The target is YigI, a medium/long-chain acyl-CoA thioesterase from Mycobacteriaceae.

Target sequence: MTAPQSIRELFDQLGLQEVPSPDDTLTMEMPVDERVVNTAGGLQGGLIATMADVAAGQLAARSTAFGNAIATTDLFIRYLRPIKIGPARAVAAILRTGRRSVVVQVDIYRGNDDQLAATATVNFAAIDPPA

The binder is a nanobody, numbered sequentially along its chain, and starts as: QVQLQESGGGLVQPGGSLTLSCAASGYTKSISAMGWFRQAPGKENEGVAAIIVVSDSTTYADSVKGRFTISRDNAKDTVYLRMNSLKPEDTAIYYCASREFYSYPYNQFNYWGQGTQVTVSS

Backbone model:
Amino acid sequence: MTAPQSIRELFDQLGLQEVPSPDDTLTMEMPVDERVVNTAGGLQGGLIATMADVAAGQLAARSTAFGNAIATTDLFIRYLRPIKIGPARAVAAILRTGRRSVVVQVDIYRGNDDQLAATATVNFAAIDPPA
Amino acid sequence: QVQLQESGGGLVQPGGSLTLSCAASGYTKSISAMGWFRQAPGKENEGVAAIIVVSDSTTYADSVKGRFTISRDNAKDTVYLRMNSLKPEDTAIYYCASREFYSYPYNQFNYWGQGTQVTVSS
Repeated sequence: MTAPQSIRELFDQLGLQEVPSPDDTLTMEMPVDERVVNTAGGLQGGLIATMADVAAGQLAARSTAFGNAIATTDLFIRYLRPIKIGPARAVAAILRTGRRSVVVQVDIYRGNDDQLAATATVNFAAIDPPA
Repeated sequence: QVQLQESGGGLVQPGGSLTLSCAASGYTKSISAMGWFRQAPGKENEGVAAIIVVSDSTTYADSVKGRFTISRDNAKDTVYLRMNSLKPEDTAIYYCASREFYSYPYNQFNYWGQGTQVTVSS
């Protein structure tokens, strides 16, 4: 396996994927293996934040199917427990939709015991297309 | 990495029907949505219909609601656009497009087909 040439290849190699979820939510999972853990054996915190951003952004994009593109303006995350056994499972739900903004809550659960391991709020704003 | 191939365009009389298809190939497992866009002469590109791959949820432009239907063949990475009650205003090049769930900014379609002409003669 070669080094990834794009963010898509990187996420595919990490196994980040969307899985079925109730109608008003979006769920993403990521395996936990030796490539992605810190020296204490838990899933690296930046990757957990990455899961939160991607899950939230994909859910927010559904509400604007033909509208402007949206970008993350803020991500606030609180880490509660280590994730040593995968998959990590991020569940996104919209807290608020405004005219040019979306606020999404993402809760991240660990492995086979489903305990809450992190919680995030992610804000998005509409981007006007360039000229 | 993703290739999209449209088919099914052509000439049709007002009030007629036409079905477009779009086959995706290459690295299709990252596709989160597929959709149809169109560009009429002298007009900007506009969204027509989209479908979310995981849920099959659909969205339509107001101008086509009730007349057009987007659907997907779960087994074959193919989407269809059934167009009924066609009007001269529907004349355009129709493009298939796909969005990867990694796309950024979000809600951006990254891959596009070559387009297929639909002409509704008056």

The site spans the target's helical residues Arg8, Phe11, Asp12 and Asp53 to Arg62, loops around Leu16 and Ala65, and strand residues including Met28, Ile70 to Thr72 and Phe124. All structures and binding effects here are computed estimates, with no experimental test. Each variant is compared with the parent sequence, the best design up to that point.

## Variant 1

Problem: What does Y102F do in the binder's CDR3?

Solution: The variant is less likely to bind, by the model, and is dropped. Tyr102 lies against target Arg8 and Phe11 and hydrogen-bonds to the target's Leu16 backbone. Phenylalanine keeps the ring without the hydroxyl, which may matter in this parent sequence. The variant cannot be placed reliably, so its contacts are unknown.

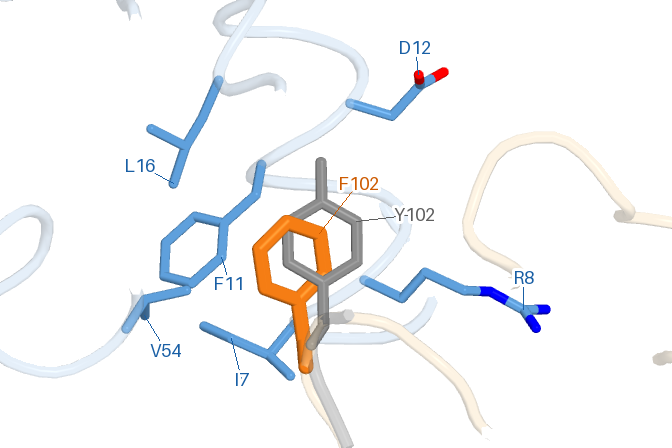
Y102F is shown near Arg8, Phe11 and Leu16, with the old side chain gray, the new one orange and target residues blue. Dashes in these pictures mark polar contacts in a single prediction; only those that persist from model to model count as bonds in the text.

## Variant 2

Problem: How do A50G in CDR2 and Y106K in CDR3 fare together?

Solution: Predicted binding becomes less likely, with no dependable pose, so the parent stays. Ala50 touches target Phe66. Tyr106 sits among target Asp53, Val54, Gly57, Ile70 and Phe124, hydrogen-bonding to Asp53 and, backbone to backbone, to Ile70. Glycine removes a methyl group and lysine puts charge in a largely nonpolar pocket; either could be responsible.

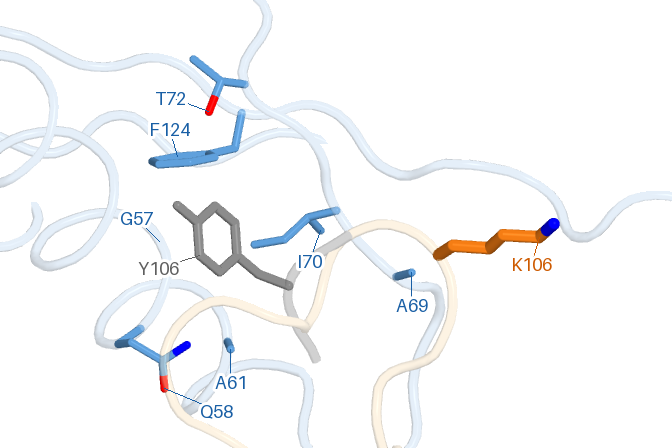
Y106K is shown near target Gly57, Ile70 and Phe124, with the variant laid onto the earlier pose.

## Variant 3

Problem: What follows from Y102M?

Solution: The model rates binding less likely and finds no trustworthy placement, so Tyr102 stays. Methionine is hydrophobic, but offers neither a flat ring for target Arg8 and Phe11 nor a hydroxyl for the target's Leu16 backbone.

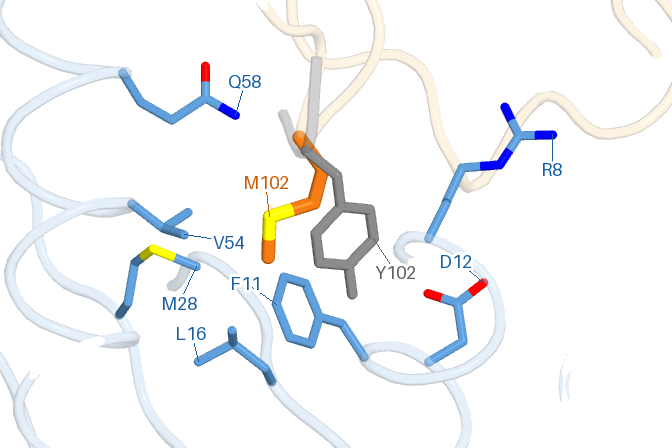
Y102M is shown beside target Arg8, Phe11 and Leu16.

## Variant 4

Problem: What happens with F101Y in CDR3?

Solution: This variant is less likely to bind, by the model, and is discarded. Phe101 rests against target Leu16, Met28 and Gln58, its backbone hydrogen-bonding to Gln58. An added hydroxyl may crowd this partly greasy spot or lack a partner, though the pose is too uncertain to tell.

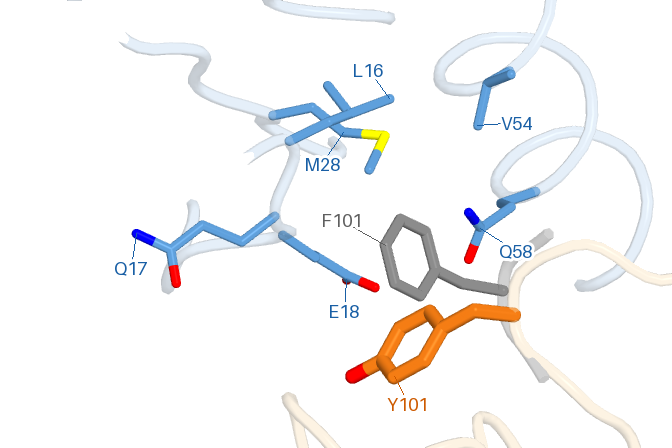
F101Y is shown among target Leu16, Met28 and Gln58.

## Variant 5

Problem: How does Y106R compare with the parent sequence?

Solution: The model makes binding less likely and gives no reliable complex, so Tyr106 remains. Arginine could in principle pair with target Asp53, but its flexible, charged chain probably substitutes poorly for a ring against target Ile70 and Phe124.

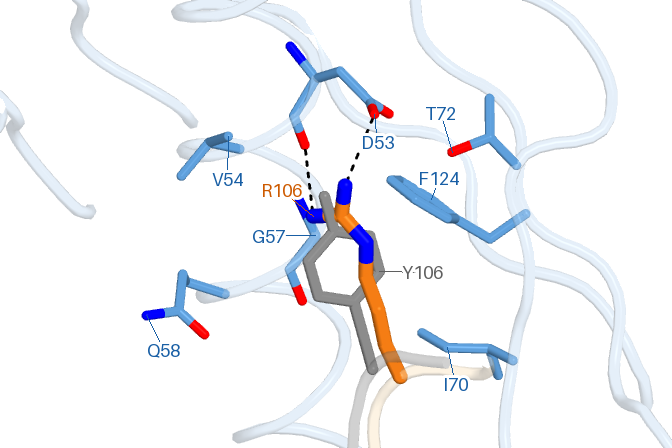
Y106R is shown near target Asp53, Ile70 and Phe124.

## Variant 6

Problem: What comes of I52F and V54P in CDR2, with Y102D and F109D in CDR3?

Solution: Binding is far less likely, by the model, and the set is rejected without a credible pose. In the parent, binder Ile52 meets target Arg62, binder Val54 meets target Glu18, and Phe109 grazes target Ala65. Aspartates trade rings for charge, including beside target Phe11, while proline and the bulkier phenylalanine may distort CDR2. Their effects cannot be separated.

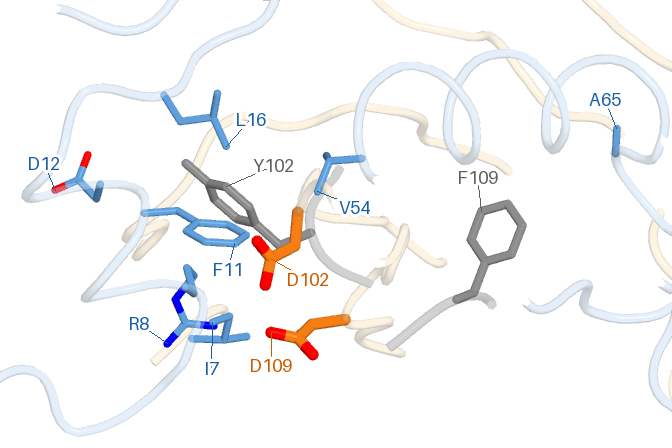
Y102D and F109D are shown near target Arg8, Phe11 and Ala65, with the variant laid onto the earlier pose.

## Variant 7

Problem: What do S103G and F109W do in CDR3?

Solution: The variant is more likely to bind, by the model, and becomes the parent sequence. Where Phe109 only grazes target Ala65, Trp109 hydrogen-bonds to its backbone, as an indole NH allows. Binder Asn107 also gains a bond to the target's Asn68 backbone. Neither Ser103 nor Gly103 holds a lasting contact, but glycine might ease the loop's turn, so credit stays with the pair.

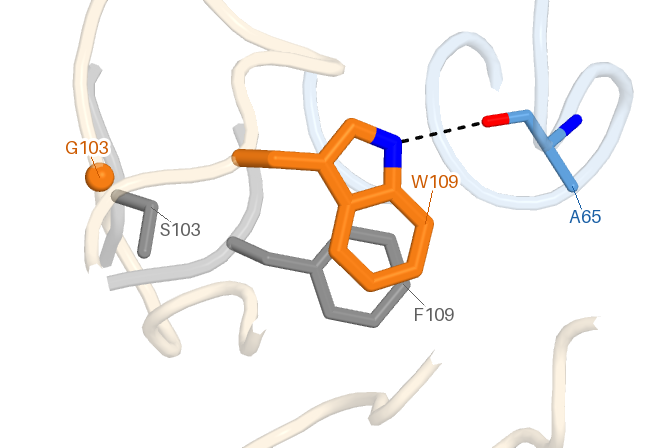
F109W and S103G are shown with target Ala65.

## Variant 8

Problem: What is the effect of N110D in CDR3?

Solution: The modeled likelihood of binding is about the same, so Asn110 stays. Neither side chain consistently reaches the target, which plausibly leaves the new charge little to act on.

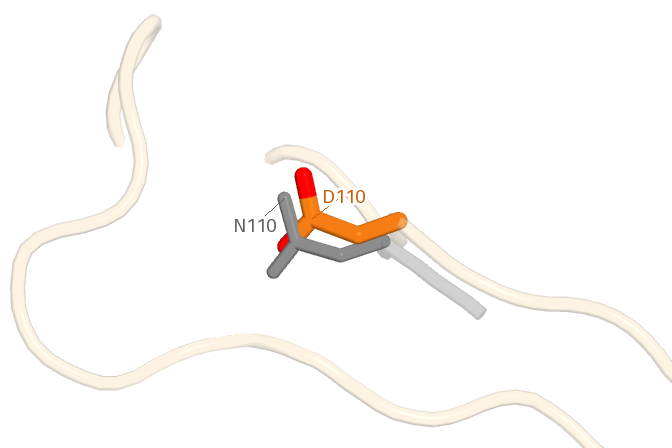
N110D is shown with no target residue close enough to draw.

## Variant 9

Problem: How do Y27E in CDR1 and P105W in CDR3 fare?

Solution: The model finds binding far less likely and cannot settle on a pose; neither replacement is kept. Tyr27 leans on target Arg8, and Pro105 fits against target Ala69 and Ile127. Glutamate removes an aromatic surface, while tryptophan adds bulk and gives up proline's backbone restraint. The pair does not reveal which matters more.

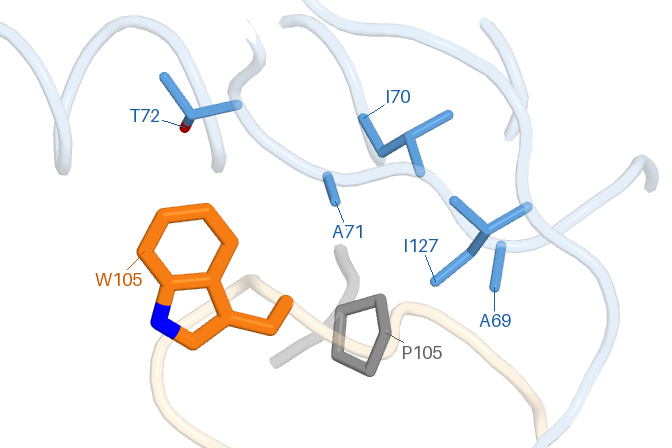
P105W is shown near target Ala69 and Ile127.

## Variant 10

Problem: What does Y106H do?

Solution: Histidine leaves the binder less likely to bind, by the model, with no secure placement, so tyrosine is retained. The smaller, more polar ring may be unable both to reach target Asp53 and to cover target Gly57, Ile70 and Phe124.

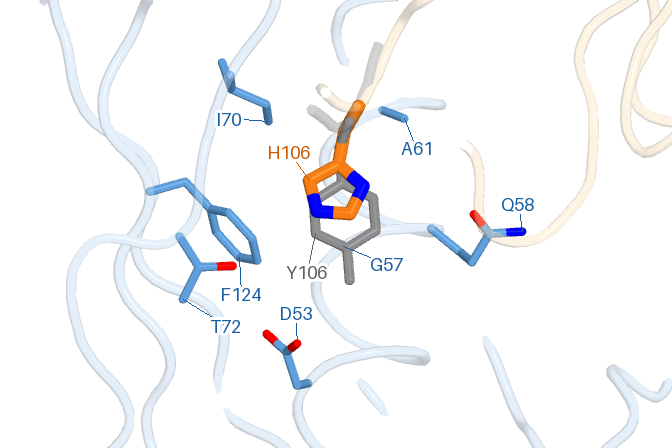
Y106H is shown among target Asp53, Gly57, Ile70 and Phe124.

## Variant 11

Problem: What happens with E100Y and P105M in CDR3?

Solution: Binding is predicted to be less likely, the pose is unresolved, and the parent stands. Glu100 forms a salt bridge with target Arg8 that neutral tyrosine cannot make. Methionine lacks the compact, rigid ring that Pro105 presents to target Ala69 and Ile127. Either loss could explain the result.

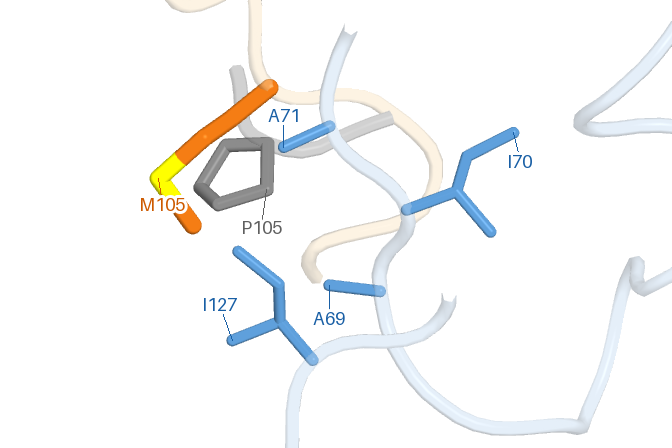
P105M is shown beside target Ala69 and Ile127.

## Variant 12

Problem: How does Y27L fare?

Solution: The variant is about as likely to bind, by the model, and is not adopted. Leu27 gives up tyrosine's contact with target Arg8, suggesting that it is dispensable. Elsewhere, Phe101 takes over from Tyr102 against target Met28 and Val54 and gains a backbone bond to target Gln58, while binder Thr59 leaves target Ala65.

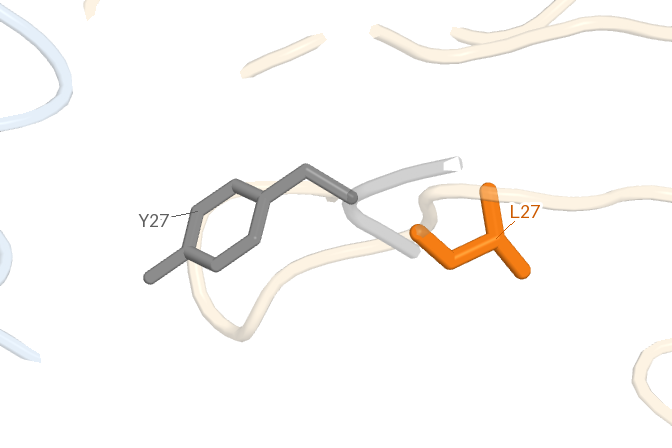
Y27L is shown with the old binder laid onto the new pose and no target residue close enough to draw.

## Variant 13

Problem: What results from V54I in CDR2, with E100D, F101L and Y102F in CDR3?

Solution: By the model, this combination is more likely to bind, and it becomes the parent sequence. Binder Ile54 reaches target Glu18, Val19 and Pro20, where valine has no stable contact in the outgoing parent. Asp100 trades Glu100's salt bridge for close contact with target Arg8 and a backbone bond to target Gln58.

Phe101 only brushes target Gln58 in that parent, whereas Leu101 nestles against target Glu18, Met28 and Gln58, with its own backbone bond to Gln58. Phe102 loses the hydroxyl bond but lies against target Arg8, Phe11, Leu16 and Val54. In CDR1, Tyr27 hydrogen-bonds to target Asp12 and Lys29 forms a salt bridge with it.

Y102F alone is unfavorable in the starting design, so its neighbors may change what suits that position. No single replacement can take the credit.

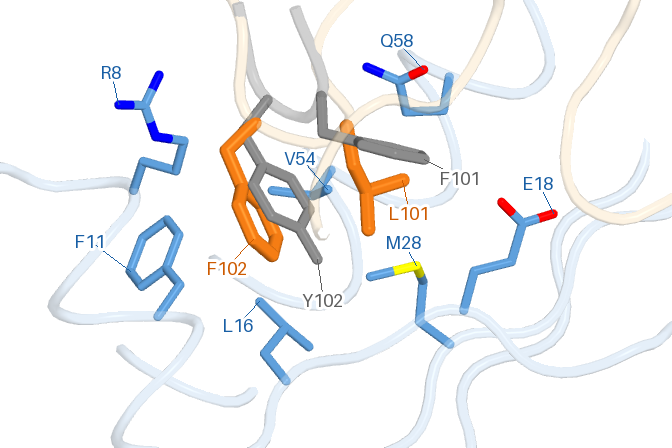
Y102F and F101L are shown among target Arg8, Phe11, Leu16, Met28 and Gln58.

## Variant 14

Problem: What does A33M do in CDR1?

Solution: Methionine makes binding more likely, by the model, and is carried forward. Ala33 makes no regular contact, whereas Met33 just reaches target Arg62, and Leu101 gains contact with target Gln17. The longer chain may fill space at the interface's edge, but such modest changes explain little.

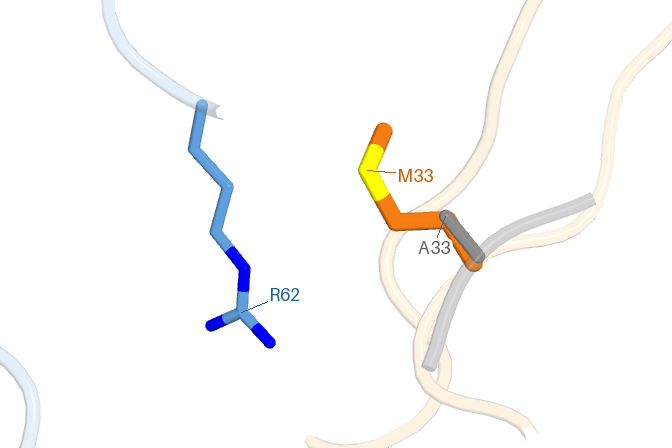
A33M is shown near target Arg62.

## Variant 15

Problem: What follows from N107G in CDR3?

Solution: The model judges this variant more likely to bind, and it is the new parent sequence. Asn107 touches target Ala61 and Asn68 and hydrogen-bonds to target Thr64 and the backbones of Gly67 and Asn68. Gly107 merely skims target Ala61 and Ala69.

However, binder Arg99 now bonds to the target's Ala61 backbone and rests on target Ala65, and Tyr106 gains target Gln58. Tyr27 loses its packing against target Asp12, and Leu101 leaves target Gln17. Removing the side chain may let the loop settle and make room for Arg99.

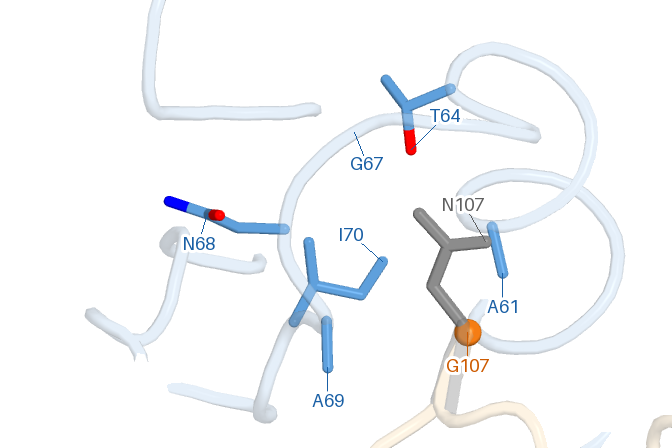
N107G is shown near target Ala61, Thr64, Gly67 and Asn68.

## Variant 16

Problem: How does Y111F in CDR3 compare?

Solution: Predicted likelihood of binding is essentially unchanged, and Tyr111 stays. Its hydrogen bond to target Arg8 gives way to a glancing contact, while Tyr27 regains packing against target Asp12. The hydroxyl seems to contribute little overall.

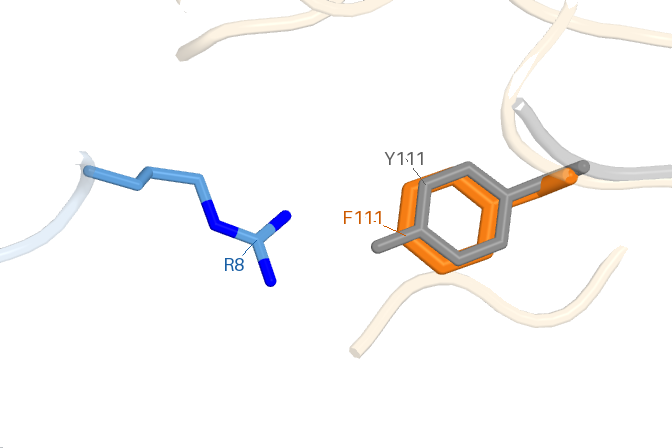
Y111F is shown beside target Arg8.

## Variant 17

Problem: What comes of M33Y in CDR1 with Y104S in CDR3?

Solution: This variant is far less likely to bind, by the model, and is set aside. Tyr33, like Met33, only skirts target Arg62 and Ala65. Tyr104 covers target Ala71 and hydrogen-bonds to the target's Thr72 backbone; the much shorter serine does neither, although binder Thr59 gains contact with target Phe66. Losing that hold on the strand is the likelier cause, though it is not tested alone.

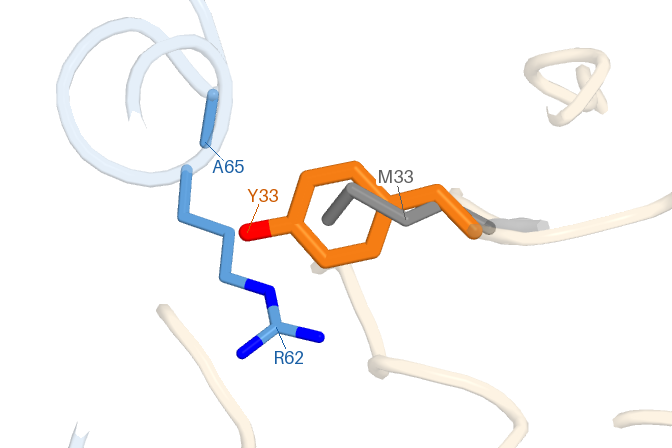
M33Y is shown near target Arg62 and Ala65.

## Variant 18

Problem: What is the effect of Y27D?

Solution: The model sees binding as about equally likely, so the parent stays. Asp27 keeps neither tyrosine's contact with target Arg8 nor its hydrogen bond to target Asp12, and Arg99 loses its packing against target Ala65. As with leucine, the result suggests a tolerant position.

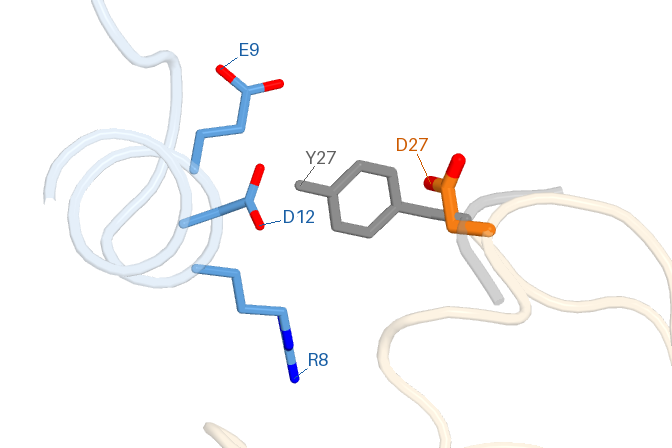
Y27D is shown near target Arg8, Glu9 and Asp12.

## The resulting design

Variant 15 is the best overall, carrying A33M, V54I, E100D, F101L, Y102F, S103G, N107G and F109W. By the model, it is far more likely to bind than the starting design, and its interface is predicted with confidence.

Final sequence: QVQLQESGGGLVQPGGSLTLSCAASGYTKSISMMGWFRQAPGKENEGVAAIIVISDSTTYADSVKGRFTISRDNAKDTVYLRMNSLKPEDTAIYYCASRDLFGYPYGQWNYWGQGTQVTVSS

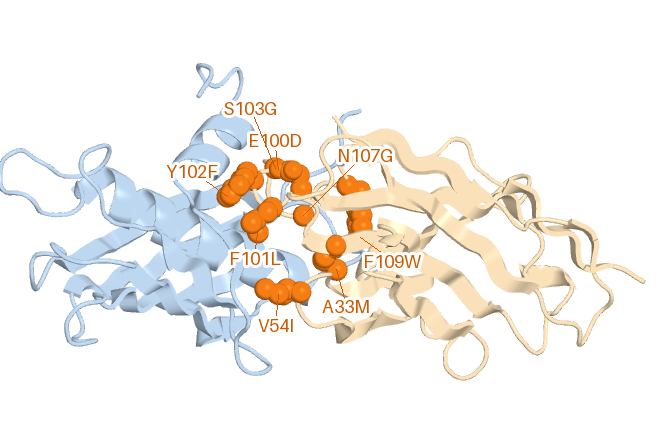
The final complex is shown with the target pale blue, the binder pale orange and side chains that differ from the start as orange spheres.

The predictions favor an interface carried by the binder's CDR3. Tyr106 spans the target's pocket from Asp53 to Ile70 and Phe124, Tyr104 holds the strand at Ala71 and Thr72, and compact Pro105 meets target Ala69 and Ile127. Hydrophobic Leu101 and aromatic Phe102 cover the target's Phe11, Leu16 and Met28 patch, a pairing supported only alongside Ile54 and Asp100. Glycine is preferred at binder position 107 and methionine over alanine at 33, while Trp109, introduced with Gly103, and Arg99 bond to the target's backbone around Ala65.

In the final model, Asp100 pairs with target Arg8 and Lys29 with target Asp12, while binder Phe37 and Ala50 flank target Phe66. Binder positions 27, 110 and 111 tolerate the single replacements tried. The predictions argue against basic residues or histidine at 106, tyrosine at 101 and loss of the ring at 102. Less certainly, since these changes come in combinations, they also discourage shortening Tyr104, enlarging Pro105 or removing the acid at 100.